The starting design is a 65-residue helical minibinder set against a lipoprotein from Streptomyces.

Target sequence: MTFPAFRTYVTSLLTAGSLTAAAVSLTGCGLLGPSYDVKLEVAGPGSADIVYSFSGDNSGKTAVGQKLPWTKAQNVGFGFNEVSVNHPEPGTTCRIYVDDKLKDEQTKPDAKGYLSCYASLKR

Starting binder: DDIDEEMYYALKRLLDYVAENDGDDDFDDEDYFQAAARYFREYSDLDTNEFIRAAKLFDYIYFND

Structure prediction before any mutation:
């Protein structure tokens, strides 16, 4: 798979898929795909600048100066969800729950100072 | 300007490596992807939003294709 064919494939599906997929989708269960209750959590002392995103978001959103504990929840489809804090205070923890089940928890930042939790949801 | 080709192939290679070498039958591909993505973020020069965009695009294509 190469980047040019890859990007052309995605673009072509959006354009041609509107006509063809509409005909097929009117008969299929694809319109009723699964959804997930995703909860992002950051706990610890004081406040933090939090970067987060849910399935369907194109990039991270920054919530500056958020008092901890902080949570954000959204019902989403499949995709990549994340929450992170750069250079957190000691004792800062991130968690992601999917349908009330803990999917990721981190208590120690990486060597670059990122404390990050991820949850990838597929069908 | 959506995804760096080098980033895409690096993430895919790390995911394949983790999946081939893990002996834990309870992990699925999403768990391996998460582990590989965390490792890659630590060793790349990408900032947080560059990493998030690359990870989301890879996730879309690899798991939802």
């Amino acid at each position: 798979m190469t980047f040019p064919a890859f990007r052309t494939y995605v673009t072509s599906l959006l354009t041609a898929g509107s006509l063809t997929a509409a005909a097929v989708s009117l008969t299929g269960c694809g319109l009723l795909g699964p959804s997930y209750d995703v909860k992002l959590e950051v706990a610890g002392p004081g406040s933090a600048d939090i970067v987060y995103s849910f399935s369907g978001d194109n990039s991270g959103k920054t919530a500056v100066g958020q008092k901890l504990p902080w949570t954000k929840a959204q019902n989403v489809g499949f995709g990549f969800n994340e929450v992170s804090v750069n250079h957190p205070e000691p004792g800062t923890t991130c968690r992601i729950y999917v349908d009330d089940k803990l999917k990721d928890e981190q208590t120690k930042p990486d060597a670059k100072g990122y404390l990050s939790c991820y949850a990838s949801l597929k069908r | 300007d959506d995804i760096d080709e080098e980033m895409y192939y690096a993430l895919k290679r790390l995911l394949d490596y983790v999946a081939e070498n893990d002996g834990d039958d309870d992990f699925d591909d999403e768990d391996y992807f998460q582990a590989a993505a965390r490792y890659f973020r630590e060793y790349s020069d990408l900032d947080t939003n560059e990493f998030i965009r690359a990870a989301k695009l890879f996730d879309y294509i690899y798991f939802n294709d």

All structures and effects described here come from computational prediction, not from measurement.

Helices 2 and 3 of the binder lie across the target's strands and adjoining loops. From helix 2, R38 forms a salt bridge with target D104, and R41 hydrogen-bonds to target S116 and Y118. From helix 3, K56 hydrogen-bonds to target S53 and the backbone of F54, D57 and F80. Binder F33 and A55 rest against target F80, and binder F51 against target Y118.

## Mutant 1

When D25E and Q34V are introduced, the predicted complex is tighter. In helix 2, V34 gives up glutamine's hydrogen bond to the target's S120 backbone but still meets Y118 and A119, and the binder shifts. A nonpolar side chain may suit that aromatic neighbour, although the loop mutation at 25, which makes no lasting contact, could also contribute. Both are kept.

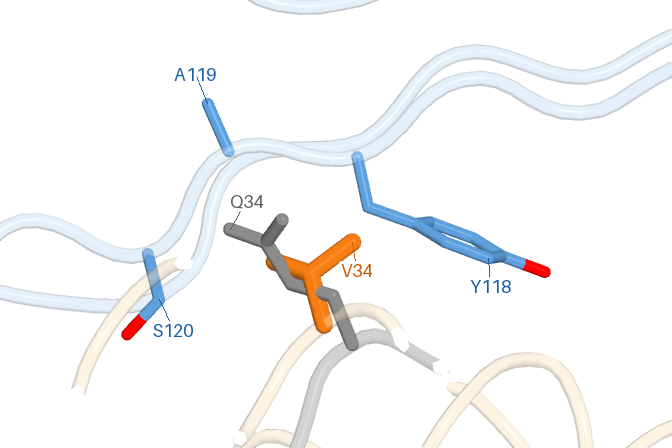
Q34V near target Y118, A119 and S120, with the old binder laid onto the new pose; old side chains are gray, new ones orange and target residues blue. These views use one predicted model apiece and draw its polar contacts as dashes; the text goes by what most predictions agree on, which may be fewer bonds.

## Mutant 2

The combination E25D, R41M and E42R is predicted to bind far more loosely than the best design so far, and is dropped. The mutant cannot be placed reliably on the target. Methionine cannot reproduce R41's hydrogen bonds to target S116 and Y118, which is one plausible cause.

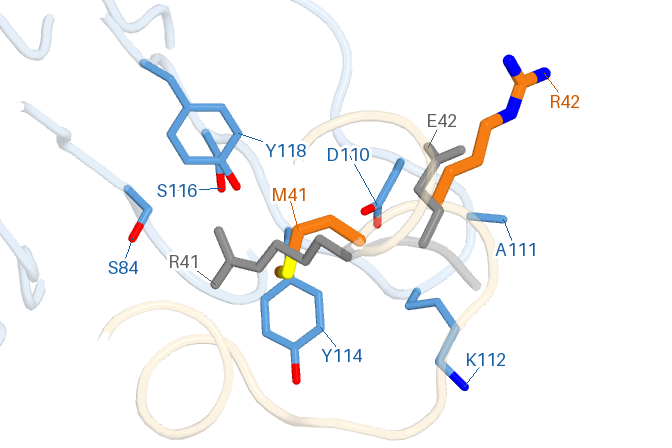
R41M and E42R near target K112, Y114, S116 and Y118.

## Mutant 3

With A19K, A37I and N49Q in place, the binder is expected to outbind the best design so far. I37 reaches target F80 and Y118, which alanine does not, and Q49 turns a marginal contact into a hydrogen bond to the target's G60 backbone. K19 has no regular partner. Better filling between the aromatic rings may explain the gain, but no mutation is tested alone. All three carry forward.

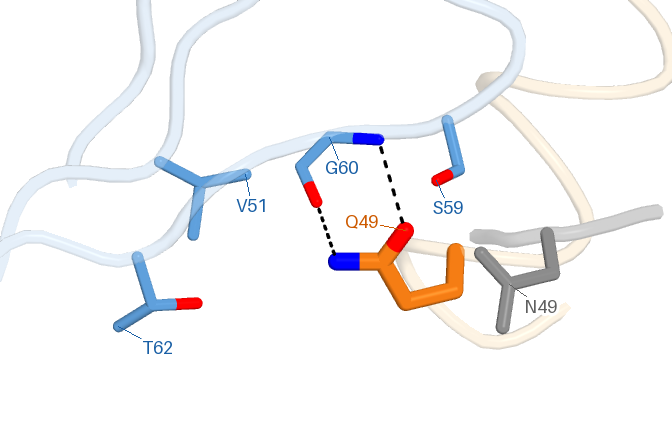
N49Q near target V51 and G60, with the old binder laid onto the new pose.

## Mutant 4

After F40V, S44A, K56R and F63A, predicted binding deteriorates sharply, and the set is discarded. No dependable arrangement emerges. The mutations may disturb K56's hydrogen bonds or F63's contact with target K122, while shrinking F40 could loosen the binder's own fold.

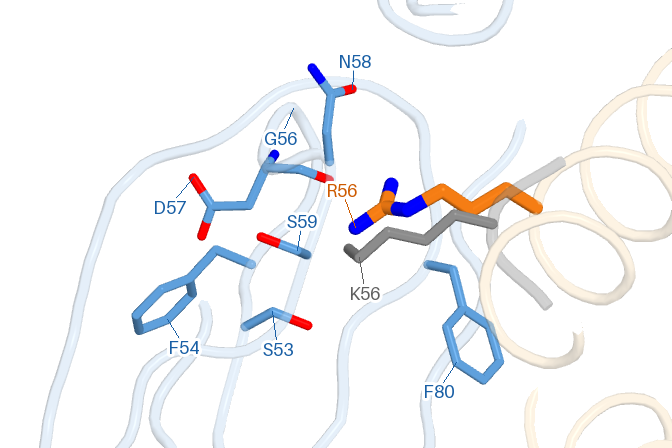
K56R near target S53, D57 and F80, with the mutant laid onto the earlier pose.

## Mutant 5

Once V34W, K56N and Y60V are made, the binder is expected to grip far more loosely than the best design so far, which stands. Its placement is again uncertain. Asparagine may be too short to reach K56's partners, and tryptophan too bulky beside target Y118.

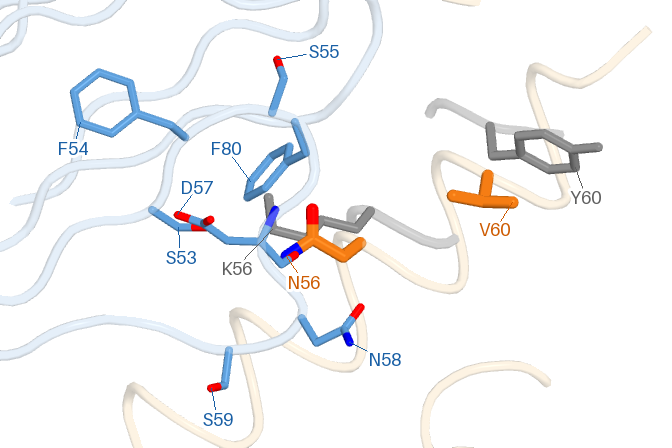
K56N and Y60V with target S53, F54, D57 and F80.

## Mutant 6

The change to E30R, E50D and K56D makes the computed hold far looser, and is rejected. R30 hydrogen-bonds to target S120 and L121 but forfeits the salt bridge to K122, while position 50 stays unengaged. D56 loses the lysine's hydrogen bonds, probably because a short carboxylate cannot donate to backbone carbonyls.

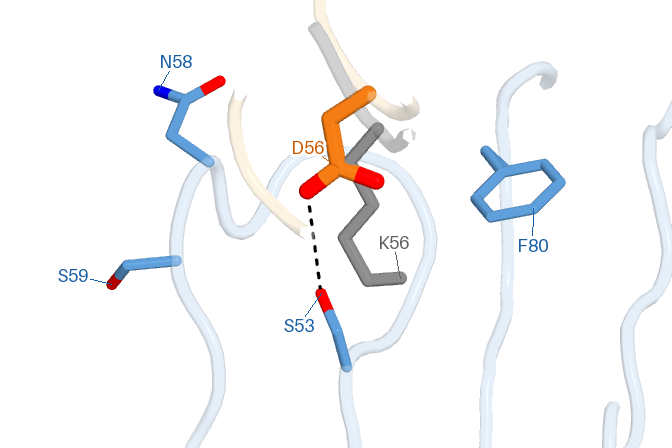
K56D near target S53, N58, S59 and F80, with the old binder laid onto the new pose.

## Mutant 7

When Y17F, R38S and F63Y are introduced, the modelled complex is much weaker, so none is kept. Position 17 remains off the interface, and Y63 still meets target K122. The likeliest cause is S38, which only grazes target Y118 and loses arginine's salt bridge to D104 and hydrogen bond to the S116 backbone.

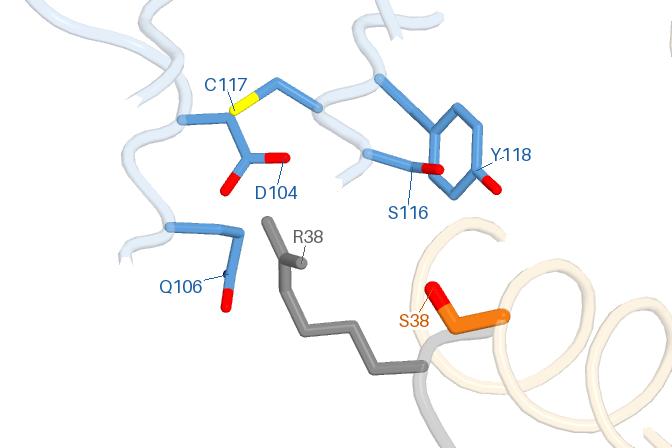
R38S near target D104, Q106, S116 and Y118.

## Mutant 8

The set A10M, L11F and I61V is predicted to bind more tightly than the best design so far, and is adopted. In helix 1, M10 newly touches target F6 and Y9, while binder M7 picks up target L14 and L19. This added nonpolar contact may help. Positions 11 and 61 have no consistent partners before or after, but could act through the fold.

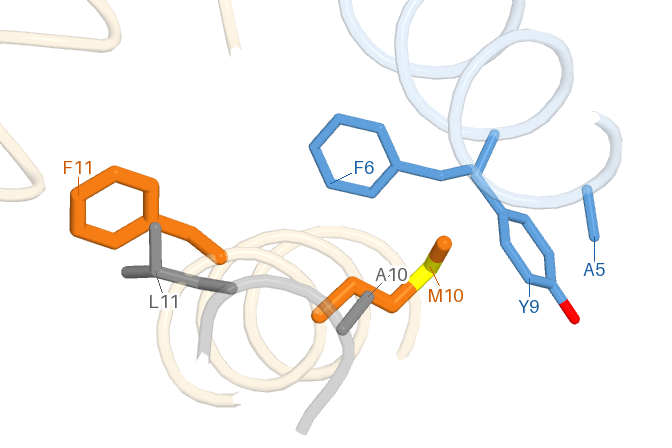
A10M and L11F with target A5, F6 and Y9.

## Mutant 9

With D1V, I3W, V34Y and E42D in place, the binder is predicted to fall far short of the best design so far, and is set aside. Y34 adds hydrogen bonds to target D104 and Q106, but the binder shifts, position 42 loses its backbone bond to target K112, and helix 1 sheds contacts. Positions 1 and 3 remain free. A large ring at 34 may fit poorly, as tryptophan may in mutant 5.

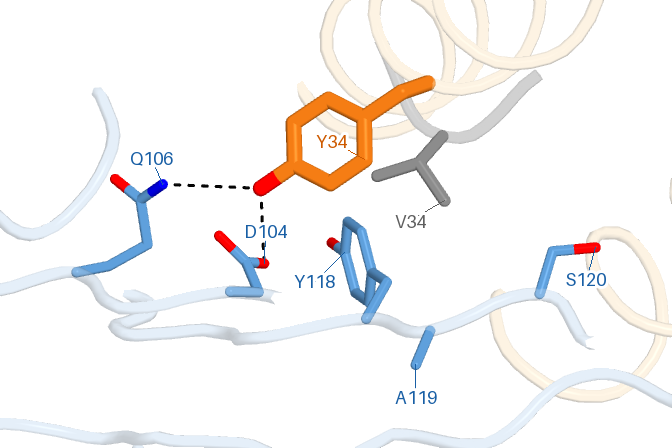
V34Y near target D104, Q106 and Y118.

## Mutant 10

Computed binding deteriorates greatly after F11Y and Q49L, and neither is retained. L49 still lies against target G60, but its side chain cannot hydrogen-bond there. Y11, like phenylalanine, has no stable target contact, yet helix 1 loses its hold on target Y9, L14 and L19. Either mutation could be responsible.

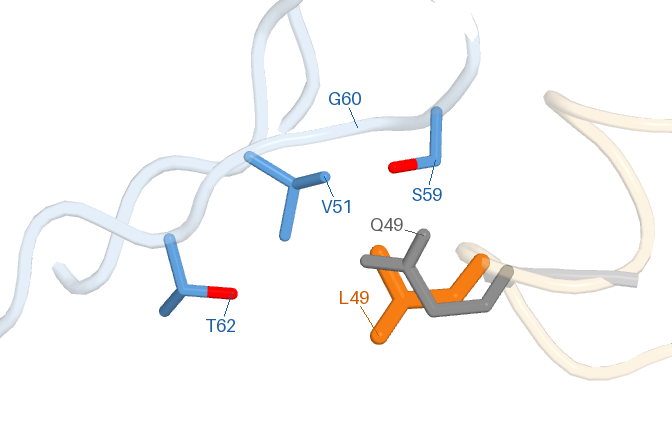
Q49L near target V51, S59, G60 and T62.

## Mutant 11

Once I3V, I37V and I52M are made, the expected grip is looser, so the best design so far stays. V37 still touches target F80 and Y118, though with less bulk. M52 keeps target E82 but exchanges S59 and G60 for V51. Position 3 remains uninvolved, so a poorer fit at 37 or 52 seems likely.

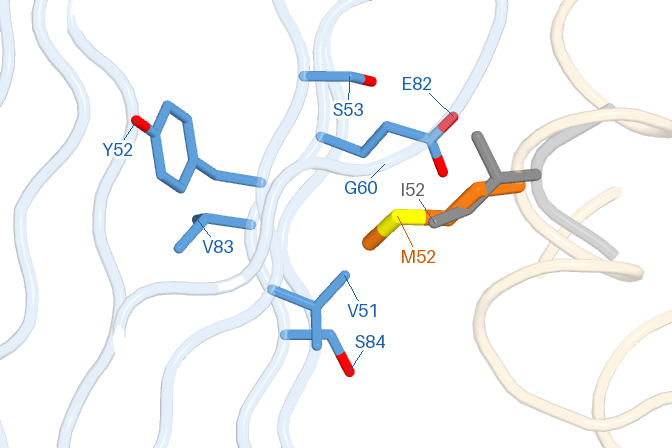
I52M near target V51, G60 and E82.

## Mutant 12

The predicted effect of R41K, K56R and L57F is a looser hold, and they are dropped. K41 loses the hydrogen bonds to target S116 and Y118. R56 keeps its bonds to the target backbone but not to S53, and F57 loses leucine's contact with target A22. Conserving charge apparently does not replace side-chain geometry.

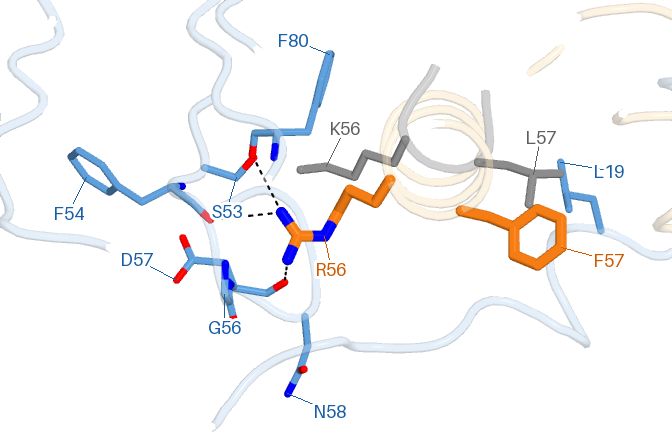
K56R and L57F with target S53, F54, D57 and F80.

## Mutant 13

When D1L, Y17V, L46M and A55L are introduced, the computed complex is far weaker, and the set is rejected. Position 1 stays free, 17 loses a glancing contact with target M1, and 46 leaves target L14. L55 meets target F80 as alanine does and might crowd it, but the contacts do not clearly explain so large a loss.

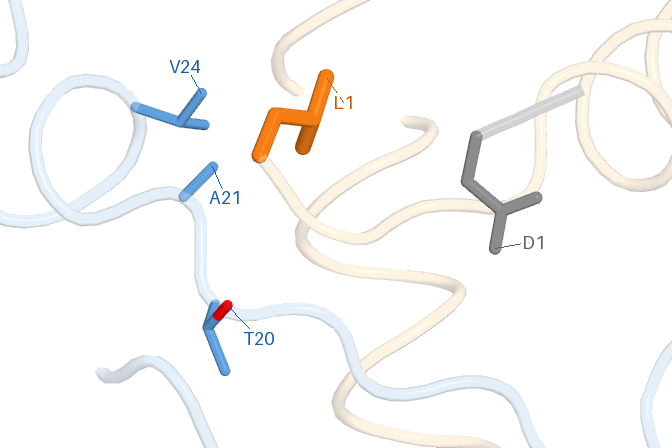
D1L with target T20, A21 and V24, with the old binder laid onto the new pose.

## Mutant 14

Together, Y9G, D22K, G23K and S44V are predicted to bind more tightly than the best design so far, and all carry forward. V44 preserves the loop's backbone hydrogen bond to target K112, and the other positions engage nothing consistently. The contacts do not explain the gain: the binder shifts, helix 1 loses target Y9, L14 and L19, and binder E42 approaches the like-charged target D110.

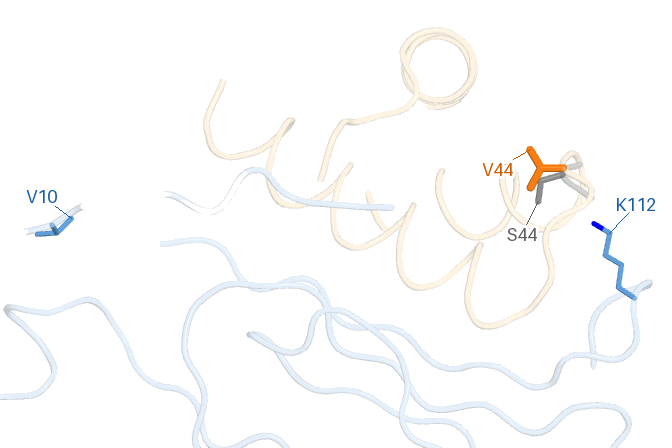
S44V with target V10 and K112.

## Mutant 15

With M7L, K23A and Q49N in place, the binder is expected to roughly match the best design so far, which is retained. Positions 7 and 23 stay off the interface. N49 merely brushes target G60, suggesting that glutamine's hydrogen bond is dispensable here and that its loss alone may not explain mutant 10.

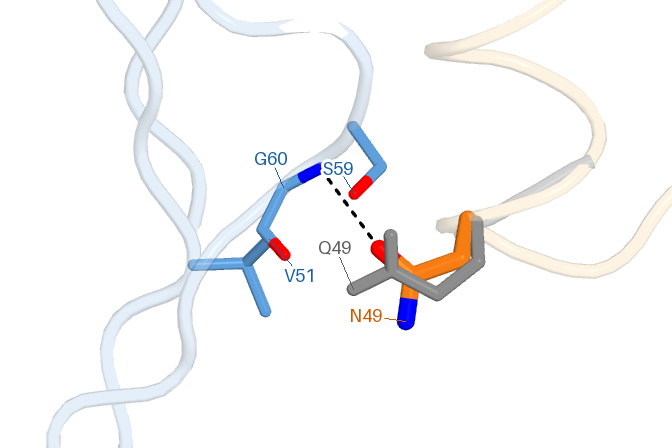
Q49N near target V51, S59 and G60, with the old binder laid onto the new pose.

## Mutant 16

After E30S, I37W and Q49H, modelled binding deteriorates severely, and the mutations are discarded. S30 gains a bond to the target's S120 backbone but leaves K122, and H49 bonds to target T62 instead of G60. W37 still meets target F80 and Y118, while binder K56 no longer nestles against F80, perhaps because tryptophan crowds the site.

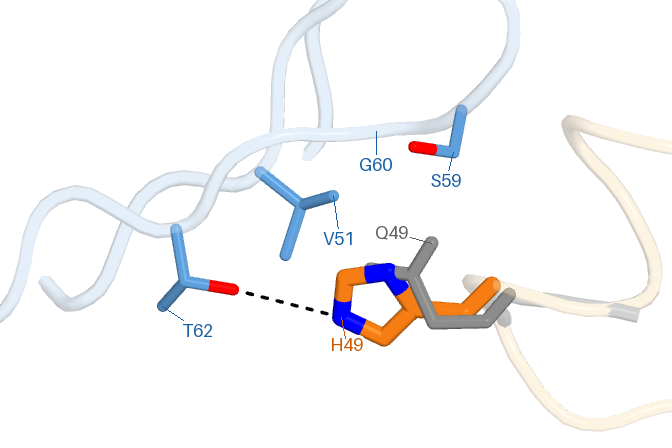
Q49H near target V51, S59, G60 and T62.

## What this target wants

The best design overall is mutant 14, which also carries the mutations of mutants 1, 3 and 8. Its predicted binding is far better than that of the starting design, and its interface is modelled with confidence.

Final binder: DDIDEEMYGMFKRLLDYVKENKKDEDFDDEDYFVAAIRYFREYVDLDTQEFIRAAKLFDYVYFND

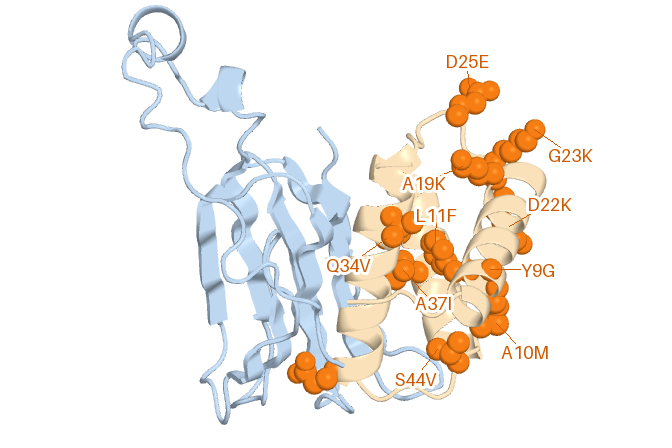
The final complex, with the target pale blue, the binder pale orange and side chains that differ from the start as orange spheres.

The predictions favor a nonpolar cover over target F80 and Y118, supplied by binder F33, V34, I37, F51 and A55. Size appears to matter, with valine preferred at 34, isoleucine at 37 and alanine at 55. Around this patch they favor long, positive hydrogen-bond donors: R38 for target D104, R41 for target S116 and Y118, and K56 for target S53 and the nearby backbone. At the edges, they favor binder E30 beside target K122, and I52 with an amide at 49 beside target G60.

They disfavor designs that shorten or swap the basic residues at 38, 41 and 56, even with charge preserved, or that put bulky rings at 34 or 37. Because the mutations come in groups, each of these preferences remains an inference.